Antibody Fv variants against an archaeal nucleotidyl transferase domain protein

The target is a polymerase nucleotidyl transferase domain-containing protein from Archaea. Its sequence is: MEIIERRKKERTRIIEEAREWVSTLGFRLTVILIGSYARGDFNLWSDVDILLVSDVFQGNPLNRLKMVNPPPGYEVIPVNTYEFLENMRKKNVLIQEASKHGIILRDDLNLAKHLKKTEEQ

The starting antibody Fv is: VH: QVQLVQSGAEVKKPGASVKVSCKAFGYTFTKSAIHWVRQAPGQGLEWVGWILPRNGGTRYAQKFQGRVTMTRDTSISTAYMELSRLRSDDTAVYYCARYNTRTNNLGIDYWGQGTMVTVSS VL: DIQMTQSPSSVSASVGDRVTIACQASQSISDYLNWYQQRPGKAPQLLIYKASNLQSGVPSRFSGSGSGTDFTLTINSLQPEDFATYYCQQSLLDPWTFGGGTKLEIK

The two are predicted to dock like this:
């Protein structure tokens, strides 16, 4: 009982902290919390896994990461809209996880509807 | 509705420190970053950094790294910016501001009234 | 850092005139450019966001255009309240940077 409530509070804290950090990003994006915090099976050493979708992300992954500068303990996956939709069409494991357990933190691109369609399949 | 109210003007000598406060009204303080921007007399605007009210995380412009400290007190919805080892060229109006990431409005939509800091020998 | 260059630094104009103000970024910022108006003794106020979108309550005589590195703010039929300083700002990359400002003065 107490352990379950502590875990719910920790998950909520992480979600709200992530949402707050996302507010520092000055371009349009869709942000989806994924991984163990999204599923609820996190531990003390779990990363905060975040899928970032934006058309400002072009070129190699290192250049994309420089645009974001995430806090320590964050694992950020910066993809563009084409890559997001293509991985969805291919039923990529990451996108399937996002559809099943993902938590939308910000949705400027209106992509949440596509996650619902993938989940229904 | 949304309002940022800052502390009053300060006069300081070189080498001193100044701490400016910014009290937020009309929105949930812990859901958005607070930015600090300064303006020297007759000059343009210069970004100083931001603070995340929920966890206290900060980002400072390189020019101010080592001299600026941003803090907050969530119990009174107040952010603070402290600048140490003041020089005459730190004379400026210091603004706190909120960046809007809700909906499609991506800009600094609310500014405090400004706090004049004068550094004179 | 992305440098933002505004021109002209000042302009004199009369009520009813059309004025254009230019802003240039040192590298592409797509359309992540905002414009602010600052009246004397007041805090800046958001005028235009994402290059061309008017903030709520901003008169239609204001317009913005551009993408990439070159941007323009246009004020049609100047009104007395439009005599102020105008700043551009890029929000694409940390740190956010502002242009040097353009002061619009009455002739």
């Amino acid at each position: 009982m107490e352990i379950i409530e502590r875990r719910k509070k920790e998950r909520t804290r992480i979600i709200e902290e992530a949402r707050e950090w996302v507010s520092t990003l000055g371009f349009r994006l869709t942000v989806i919390l994924i991984g163990s915090y999204a599923r609820g099976d996190f531990n003390l050493w779990s990363d905060v896994d975040i899928l970032l979708v934006s058309d400002v992300f072009q070129g190699n992954p290192l250049n994309r990461l420089k645009m974001v500068n995430p806090p320590p303990g964050y694992e950020v996956i910066p993809v563009n809209t084409y890559e997001f939709l293509e991985n969805m069409r291919k039923k990529n494991v990451l996108i399937q996880e996002a559809s099943k357990h993902g938590i939308i933190l910000r949705d400027d691109l209106n992509l949440a509807k596509h996650l619902k369609k993938t989940e229904e399949q | 509705q949304v309002q940022l109210v800052q502390s009053g003007a300060e006069v300081k000598k070189p080498g001193a420190s100044v701490k400016v406060s910014c009290k937020a009204f009309g929105y949930t303080f812990t859901k958005s970053a607070i930015h600090w921007v300064r303006q020297a007399p007759g000059q343009g605007l210069e970004w100083v950094g931001w603070i995340l009210p929920r966890n206290g995380g900060t980002r400072y412009a390189q020019k101010f790294q080592g001299r600026v400290t941003m803090t907050r007190d969530t119990s009174i919805s107040t952010a603070y910016m402290e600048l140490s080892r003041l020089r005459s060229d730190d004379t400026a109006v210091y603004y706190c501001a909120r960046y809007n990431t809700r909906t499609n409005n991506l800009g600094i939509d609310y500014w405090g009234q400004g706090t004049m800091v004068t550094v004179s020998s | 850092d992305i440098q933002m260059t505004q021109s002209p630094s000042s302009v004199s104009a009369s009520v009813g005139d059309r004025v254009t103000i230019a802003c240039q970024a040192s590298q592409s910022i797509s359309d992540y450019l905002n414009w602010y108006q600052q009246r004397p003794g007041k805090a800046p106020q958001l005028l235009i966001y994402k290059a061309s979108n008017l903030q709520s309550g901003v008169p239609s005589r204001f317009s913005g255009s551009g993408s990439g590195t070159d941007f323009t703010l246009t004020i049609n039929s100047l009104q007395p309240e439009d005599f102020a300083t105008y700043y551009c700002q890029q929000s694409l990359l940390d740190p956010w940077t502002f242009g040097g400002g353009t002061k619009l003065e009455i002739k």

The site spans a helix running through Glu16 to Thr24, the following loop through Arg28, and nearby residues including Val56, Met67, Asn69 and Arg106. Binder residues carry H: (heavy chain) or L: (light chain), and target residues have no prefix. Numbering is sequential along each chain. All structures and outcomes are computed predictions, with no experiment behind them.

1. The first round applies H:Ser32Arg/H:Leu52Val to the starting design, the running best for now. The serine grazes Glu20 and Ser23, and the leucine rests against Glu20 and Trp21. True or false: predicted binding falls below that of the running best? Result: True, by a wide margin. No reliable pose emerges. Crowding by arginine or valine's shorter reach could be responsible.

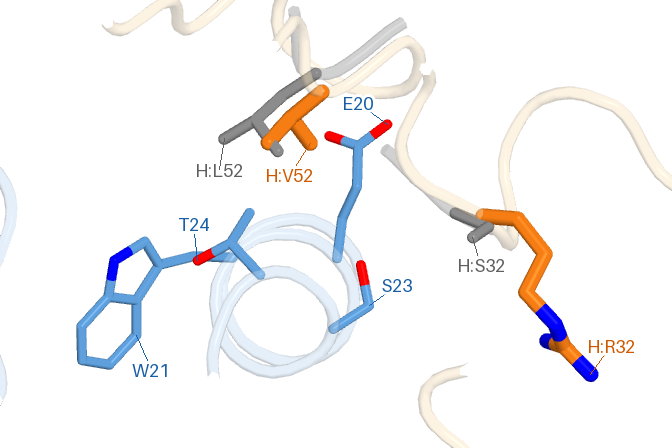
H:Ser32Arg/H:Leu52Val overlaid on the earlier pose near Glu20, Trp21 and Ser23, with old side chains gray, new ones orange and target residues blue. The close-ups each come from a single predicted structure, whose polar contacts are dashed; only those that persist from model to model count as bonds in the text.

2. H:Ala33Arg/H:Trp50Asp/H:Arg59Thr/H:Thr101Val changes residues that contact, respectively, Ser23, Thr24, Asn69, and both Ser23 and Arg106. Does predicted binding go up, go down or stay flat? Result: Sharply down. The binder cannot be placed with confidence. Trading a broad ring for a small acid may cost packing, but no single substitution can be blamed.

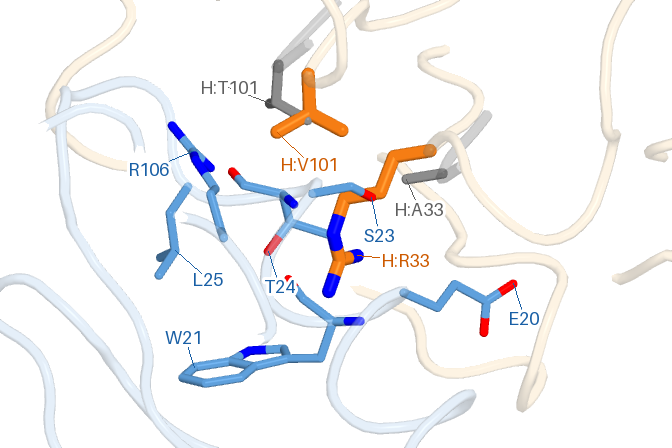
H:Ala33Arg/H:Thr101Val overlaid on the earlier pose near Ser23, Thr24 and Arg106.

3. L:Tyr32His replaces a tyrosine that lies against Phe27 and Val56 and hydrogen-bonds to the Arg28 backbone. Would you expect it to destabilise the complex? Result: Yes, severe destabilisation is predicted. The pose is uncertain. The smaller, more polar histidine probably cannot both cover the hydrophobic patch and reach the backbone.

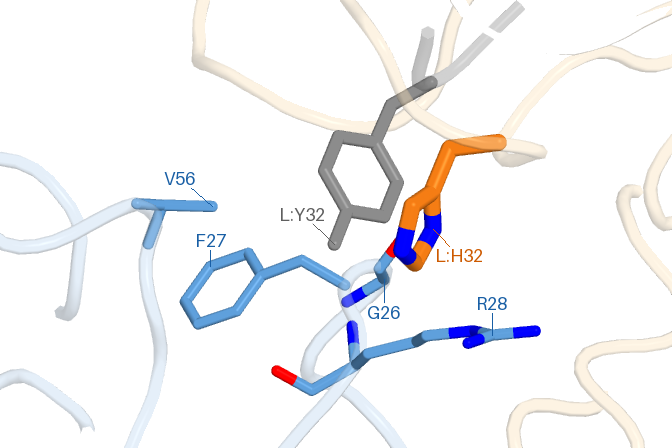
L:Tyr32His with Phe27, Arg28 and Val56.

4. L:Ser91Tyr replaces a serine that sits against Gly26 and hydrogen-bonds to its backbone. A colleague expects poorer binding; do you agree? Result: Yes, predicted binding is much poorer. No dependable pose is found. Glycine allows a close approach, which probably leaves no room for a ring.

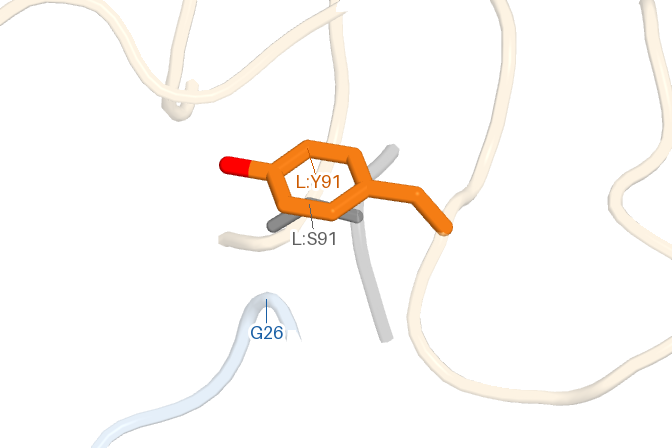
L:Ser91Tyr with Gly26.

5. H:Arg102Gly removes a CDR-H3 side chain that has no consistent contact with the target. Is binding preserved? Result: Preserved and improved, in the prediction. Glycine makes no lasting contact either, so contacts do not explain the gain, though the loop may settle more easily. This variant becomes the running best.

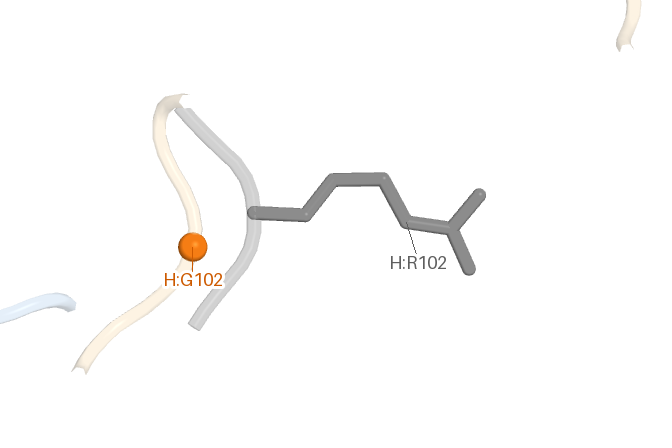
H:Arg102Gly, with no target residue close enough to draw.

6. H:Arg54Phe replaces an arginine that lies along Glu16 and Glu17 while its backbone hydrogen-bonds to Glu20. Is this a better, worse or equivalent binder? Result: A far worse predicted binder. There is no trustworthy pose. A wholly nonpolar ring may suit this acidic stretch of helix poorly.

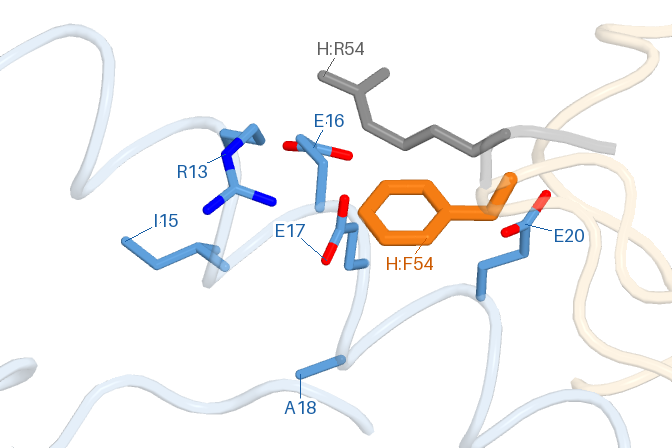
H:Arg54Phe overlaid on the earlier pose near Glu16, Glu17 and Glu20.

7. H:Thr101Tyr/L:Asp94Tyr replaces a threonine touching Ser23 and Arg106, and an aspartate with no regular target partner. True or false: the variant binds less well than the running best? Result: False; it is predicted to bind far better. H:Tyr101 keeps the same partners, while L:Tyr94 packs against Thr24 and hydrogen-bonds to its backbone, apparently bridging a gap that aspartate cannot. H:Gly102 and H:Thr103 also gain hydrogen bonds to Asp108. Either substitution could contribute, and both are carried forward.

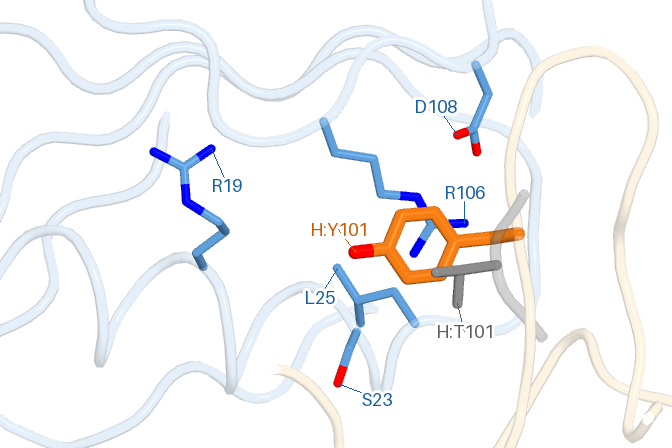
H:Thr101Tyr with Ser23, Arg106 and Asp108.

8. H:Pro53Asn/L:Tyr32Trp/L:Lys50Asp/L:Leu93Phe replaces the proline on Glu20, the tyrosine on Phe27, Arg28 and Val56, the lysine beside the like-charged Arg28, and the leucine on Met67. Is predicted binding up, down or flat? Result: Far down. No convincing pose remains. Aspartate should complement Arg28, but any benefit may be outweighed by the bulkier rings or the loss of proline's rigidity.

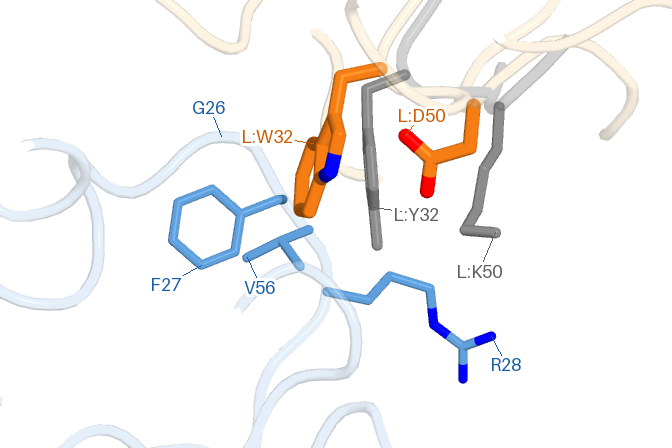
L:Tyr32Trp/L:Lys50Asp overlaid on the earlier pose near Phe27, Arg28 and Val56.

9. H:Ser32Gly/H:Tyr101Thr trims the serine that brushes Glu20 and Ser23 and the tyrosine against Ser23 and Arg106. Would you expect a less stable complex? Result: No, predicted stability stays about the same. Both positions keep their partners, although the hydrogen bonds to Asp108 disappear. This suggests that L:Tyr94 matters more than H:Tyr101 in round 7, with the added glycine leaving some doubt. The running best is unchanged.

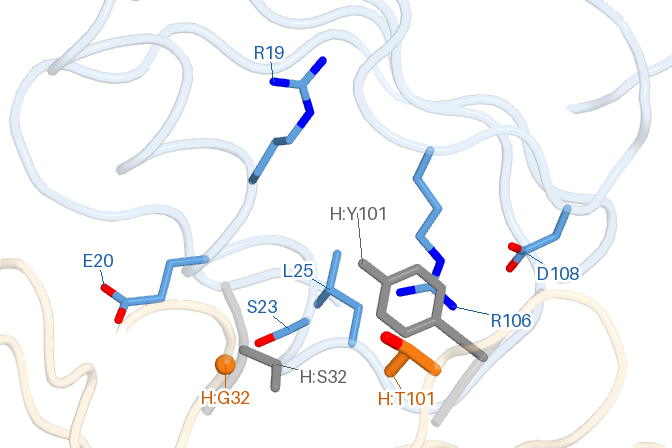
H:Ser32Gly/H:Tyr101Thr with Glu20, Ser23, Arg106 and Asp108.

10. L:Ser91Arg replaces the serine bonded to the Gly26 backbone. Is a colleague right to expect weaker binding? Result: Yes, modelled binding is much weaker. Arginine keeps that bond, and L:Asp31 gains a salt bridge to Arg28, but the hydrogen bonds from H:Tyr99 to Gly26 and from H:Ala33 to Ser23 are lost. As with tyrosine, bulk here probably disturbs the surrounding fit.

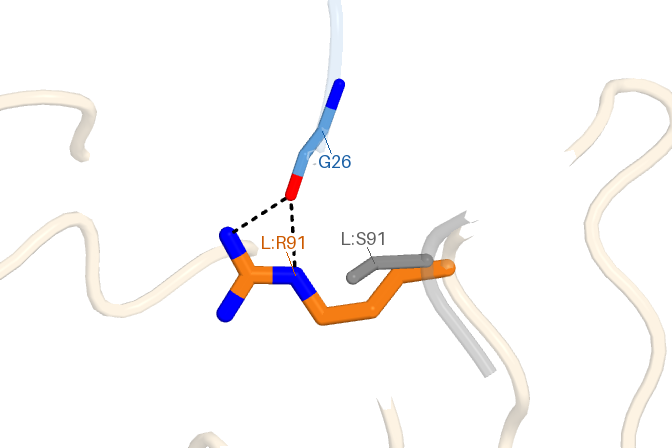
L:Ser91Arg with Gly26.

11. L:Leu92Ile reshapes a side chain nestled against Phe27, Val56 and Met67. Is binding preserved? Result: Yes, predicted binding is essentially preserved. Isoleucine loses Phe27 but retains Val56 and Met67, which seems to be enough hydrophobic contact. The running best keeps leucine.

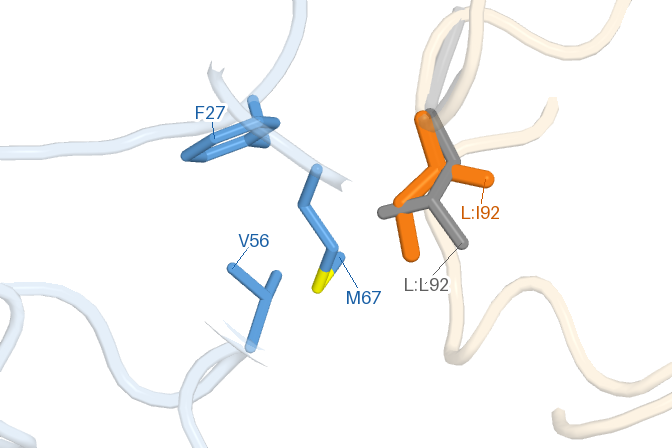
L:Leu92Ile with Phe27, Val56 and Met67.

12. H:Pro53Leu/L:Leu93Phe replaces the proline touching Glu20 and the leucine touching Met67. Is the variant better, worse or equivalent? Result: It is computed to be far worse. The H:Leu53 backbone hydrogen-bonds to Glu20 and L:Phe93 still meets Met67, but the Asp108 bonds and the packing of L:Tyr94 against Thr24 vanish. Either substitution may shift neighbouring loops.

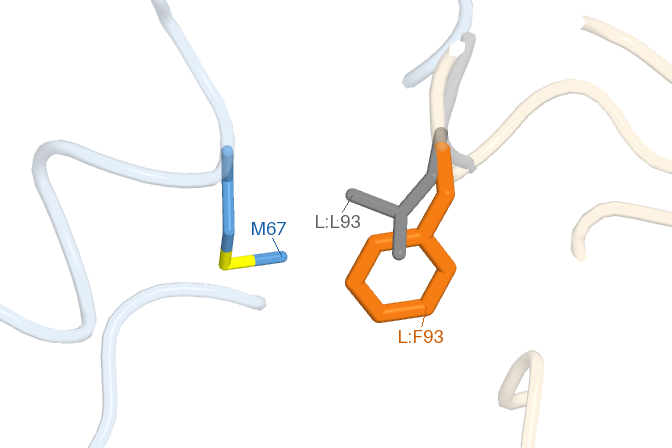
L:Leu93Phe with Met67.

13. H:Arg54Ser/H:Tyr101Arg/H:Gly102Leu/L:Leu92Asn changes residues that meet, respectively, the helix glutamates, Ser23 and Arg106, Asp108, and the patch around Val56. True or false: predicted binding declines? Result: True, and steeply. The pose is unresolved. Plausible causes include a positive charge beside Arg106, lost glycine flexibility and a polar amide on a hydrophobic patch.

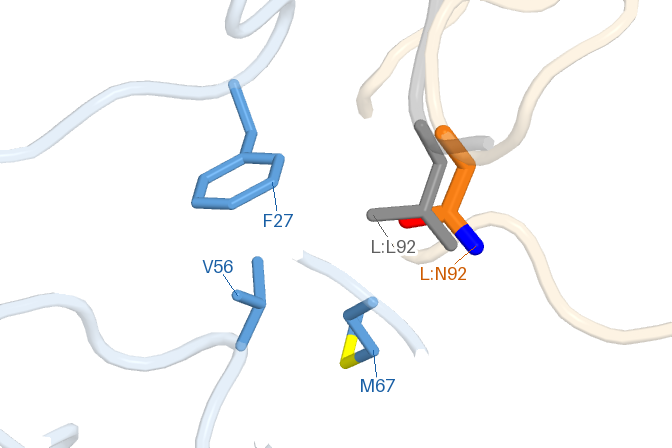
L:Leu92Asn overlaid on the earlier pose near Phe27, Val56 and Met67.

14. H:Tyr99Gly/L:Tyr32Phe/L:Leu93Ala/L:Tyr94Arg replaces the leucine on Met67 and three tyrosines that hydrogen-bond to the backbone at Gly26, Arg28 and Thr24. Up, down or flat? Result: Predicted binding is far down. No clear placement emerges. Losing three bonding hydroxyls is a likely cause, though the individual effects cannot be separated.

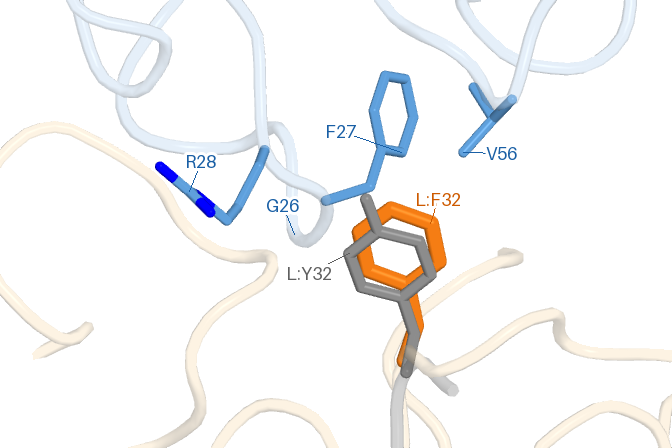
L:Tyr32Phe overlaid on the earlier pose near Phe27, Arg28 and Val56.

15. H:Arg54Ser alone shortens the side chain lying along Glu16 and Glu17. Would you expect it to destabilise the complex? Result: No, modelled stability is about the same. Serine gives up that packing but keeps the backbone bond to Glu20 and adds a side-chain bond to it, which may compensate. A positive charge thus appears dispensable here. The running best stands.

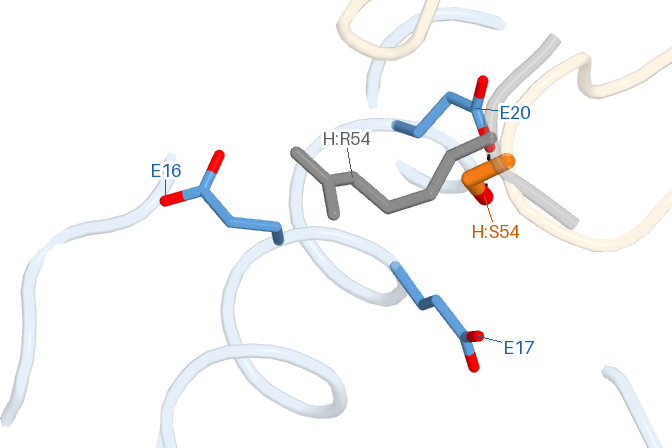
H:Arg54Ser with Glu16, Glu17 and Glu20.

16. H:Ser32Gly/H:Arg54Tyr/H:Tyr101Thr/H:Asn105Gly replaces the serine skimming Glu20 and Ser23, the arginine on the glutamates, the tyrosine on Ser23 and Arg106, and an asparagine with no persistent contact. A colleague expects poorer binding; what is your opinion? Result: It is predicted to bind more strongly, and becomes the running best. H:Tyr54 covers Glu16, Glu17 and Glu20, the H:Gly32 backbone bonds to Glu20, and H:Lys31 forms a salt bridge with Glu16. The backbones of H:Thr101 and H:Gly105 bond to Arg28, while hydrogen bonds to Ser23 and Asp108 are lost. The glycines may let the loops approach more closely, and tyrosine may suit the polar helix better than phenylalanine, but no substitution can be credited alone.

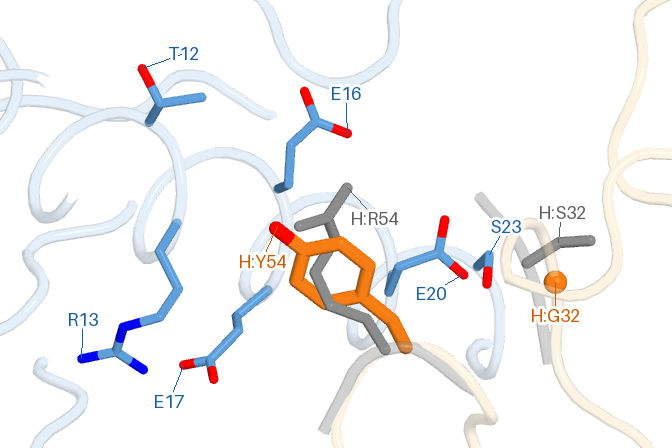
H:Ser32Gly/H:Arg54Tyr with Glu16, Glu17, Glu20 and Ser23.

The round 16 design is the best overall, with predicted binding far better than the start. It carries H:Ser32Gly/H:Arg54Tyr/H:Arg102Gly/H:Asn105Gly/L:Asp94Tyr, and its sequence is: VH: QVQLVQSGAEVKKPGASVKVSCKAFGYTFTKGAIHWVRQAPGQGLEWVGWILPYNGGTRYAQKFQGRVTMTRDTSISTAYMELSRLRSDDTAVYYCARYNTGTNGLGIDYWGQGTMVTVSS VL: DIQMTQSPSSVSASVGDRVTIACQASQSISDYLNWYQQRPGKAPQLLIYKASNLQSGVPSRFSGSGSGTDFTLTINSLQPEDFATYYCQQSLLYPWTFGGGTKLEIK

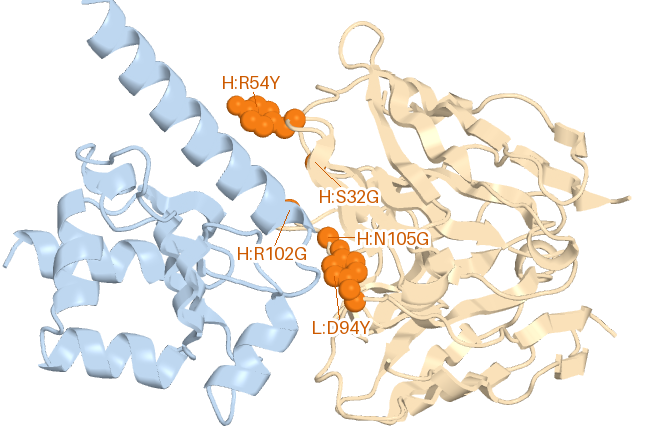
The final complex, with the target pale blue, the binder pale orange and side chains that differ from the start as orange spheres.

The predictions favor a binder that hydrogen-bonds to the target backbone from Thr24 to Arg28, using tyrosines at H:99, L:32 and L:94 and a small serine at L:91. Aliphatic side chains at L:92 and L:93 suit the hydrophobic patch of Phe27, Val56 and Met67, and L:92 accepts leucine or isoleucine. Along the helix, the best design keeps H:Trp50 and H:Leu52 for packing, and H:54 appears to prefer a side chain able to hydrogen-bond. Glycine is favored at H:102 and, as part of a combination, at H:32 and H:105, where the binder's own backbone engages Glu20 and Arg28. The predictions argue against bulk at L:91, histidine at L:32, phenylalanine at H:54, and replacing H:Pro53 while enlarging L:Leu93.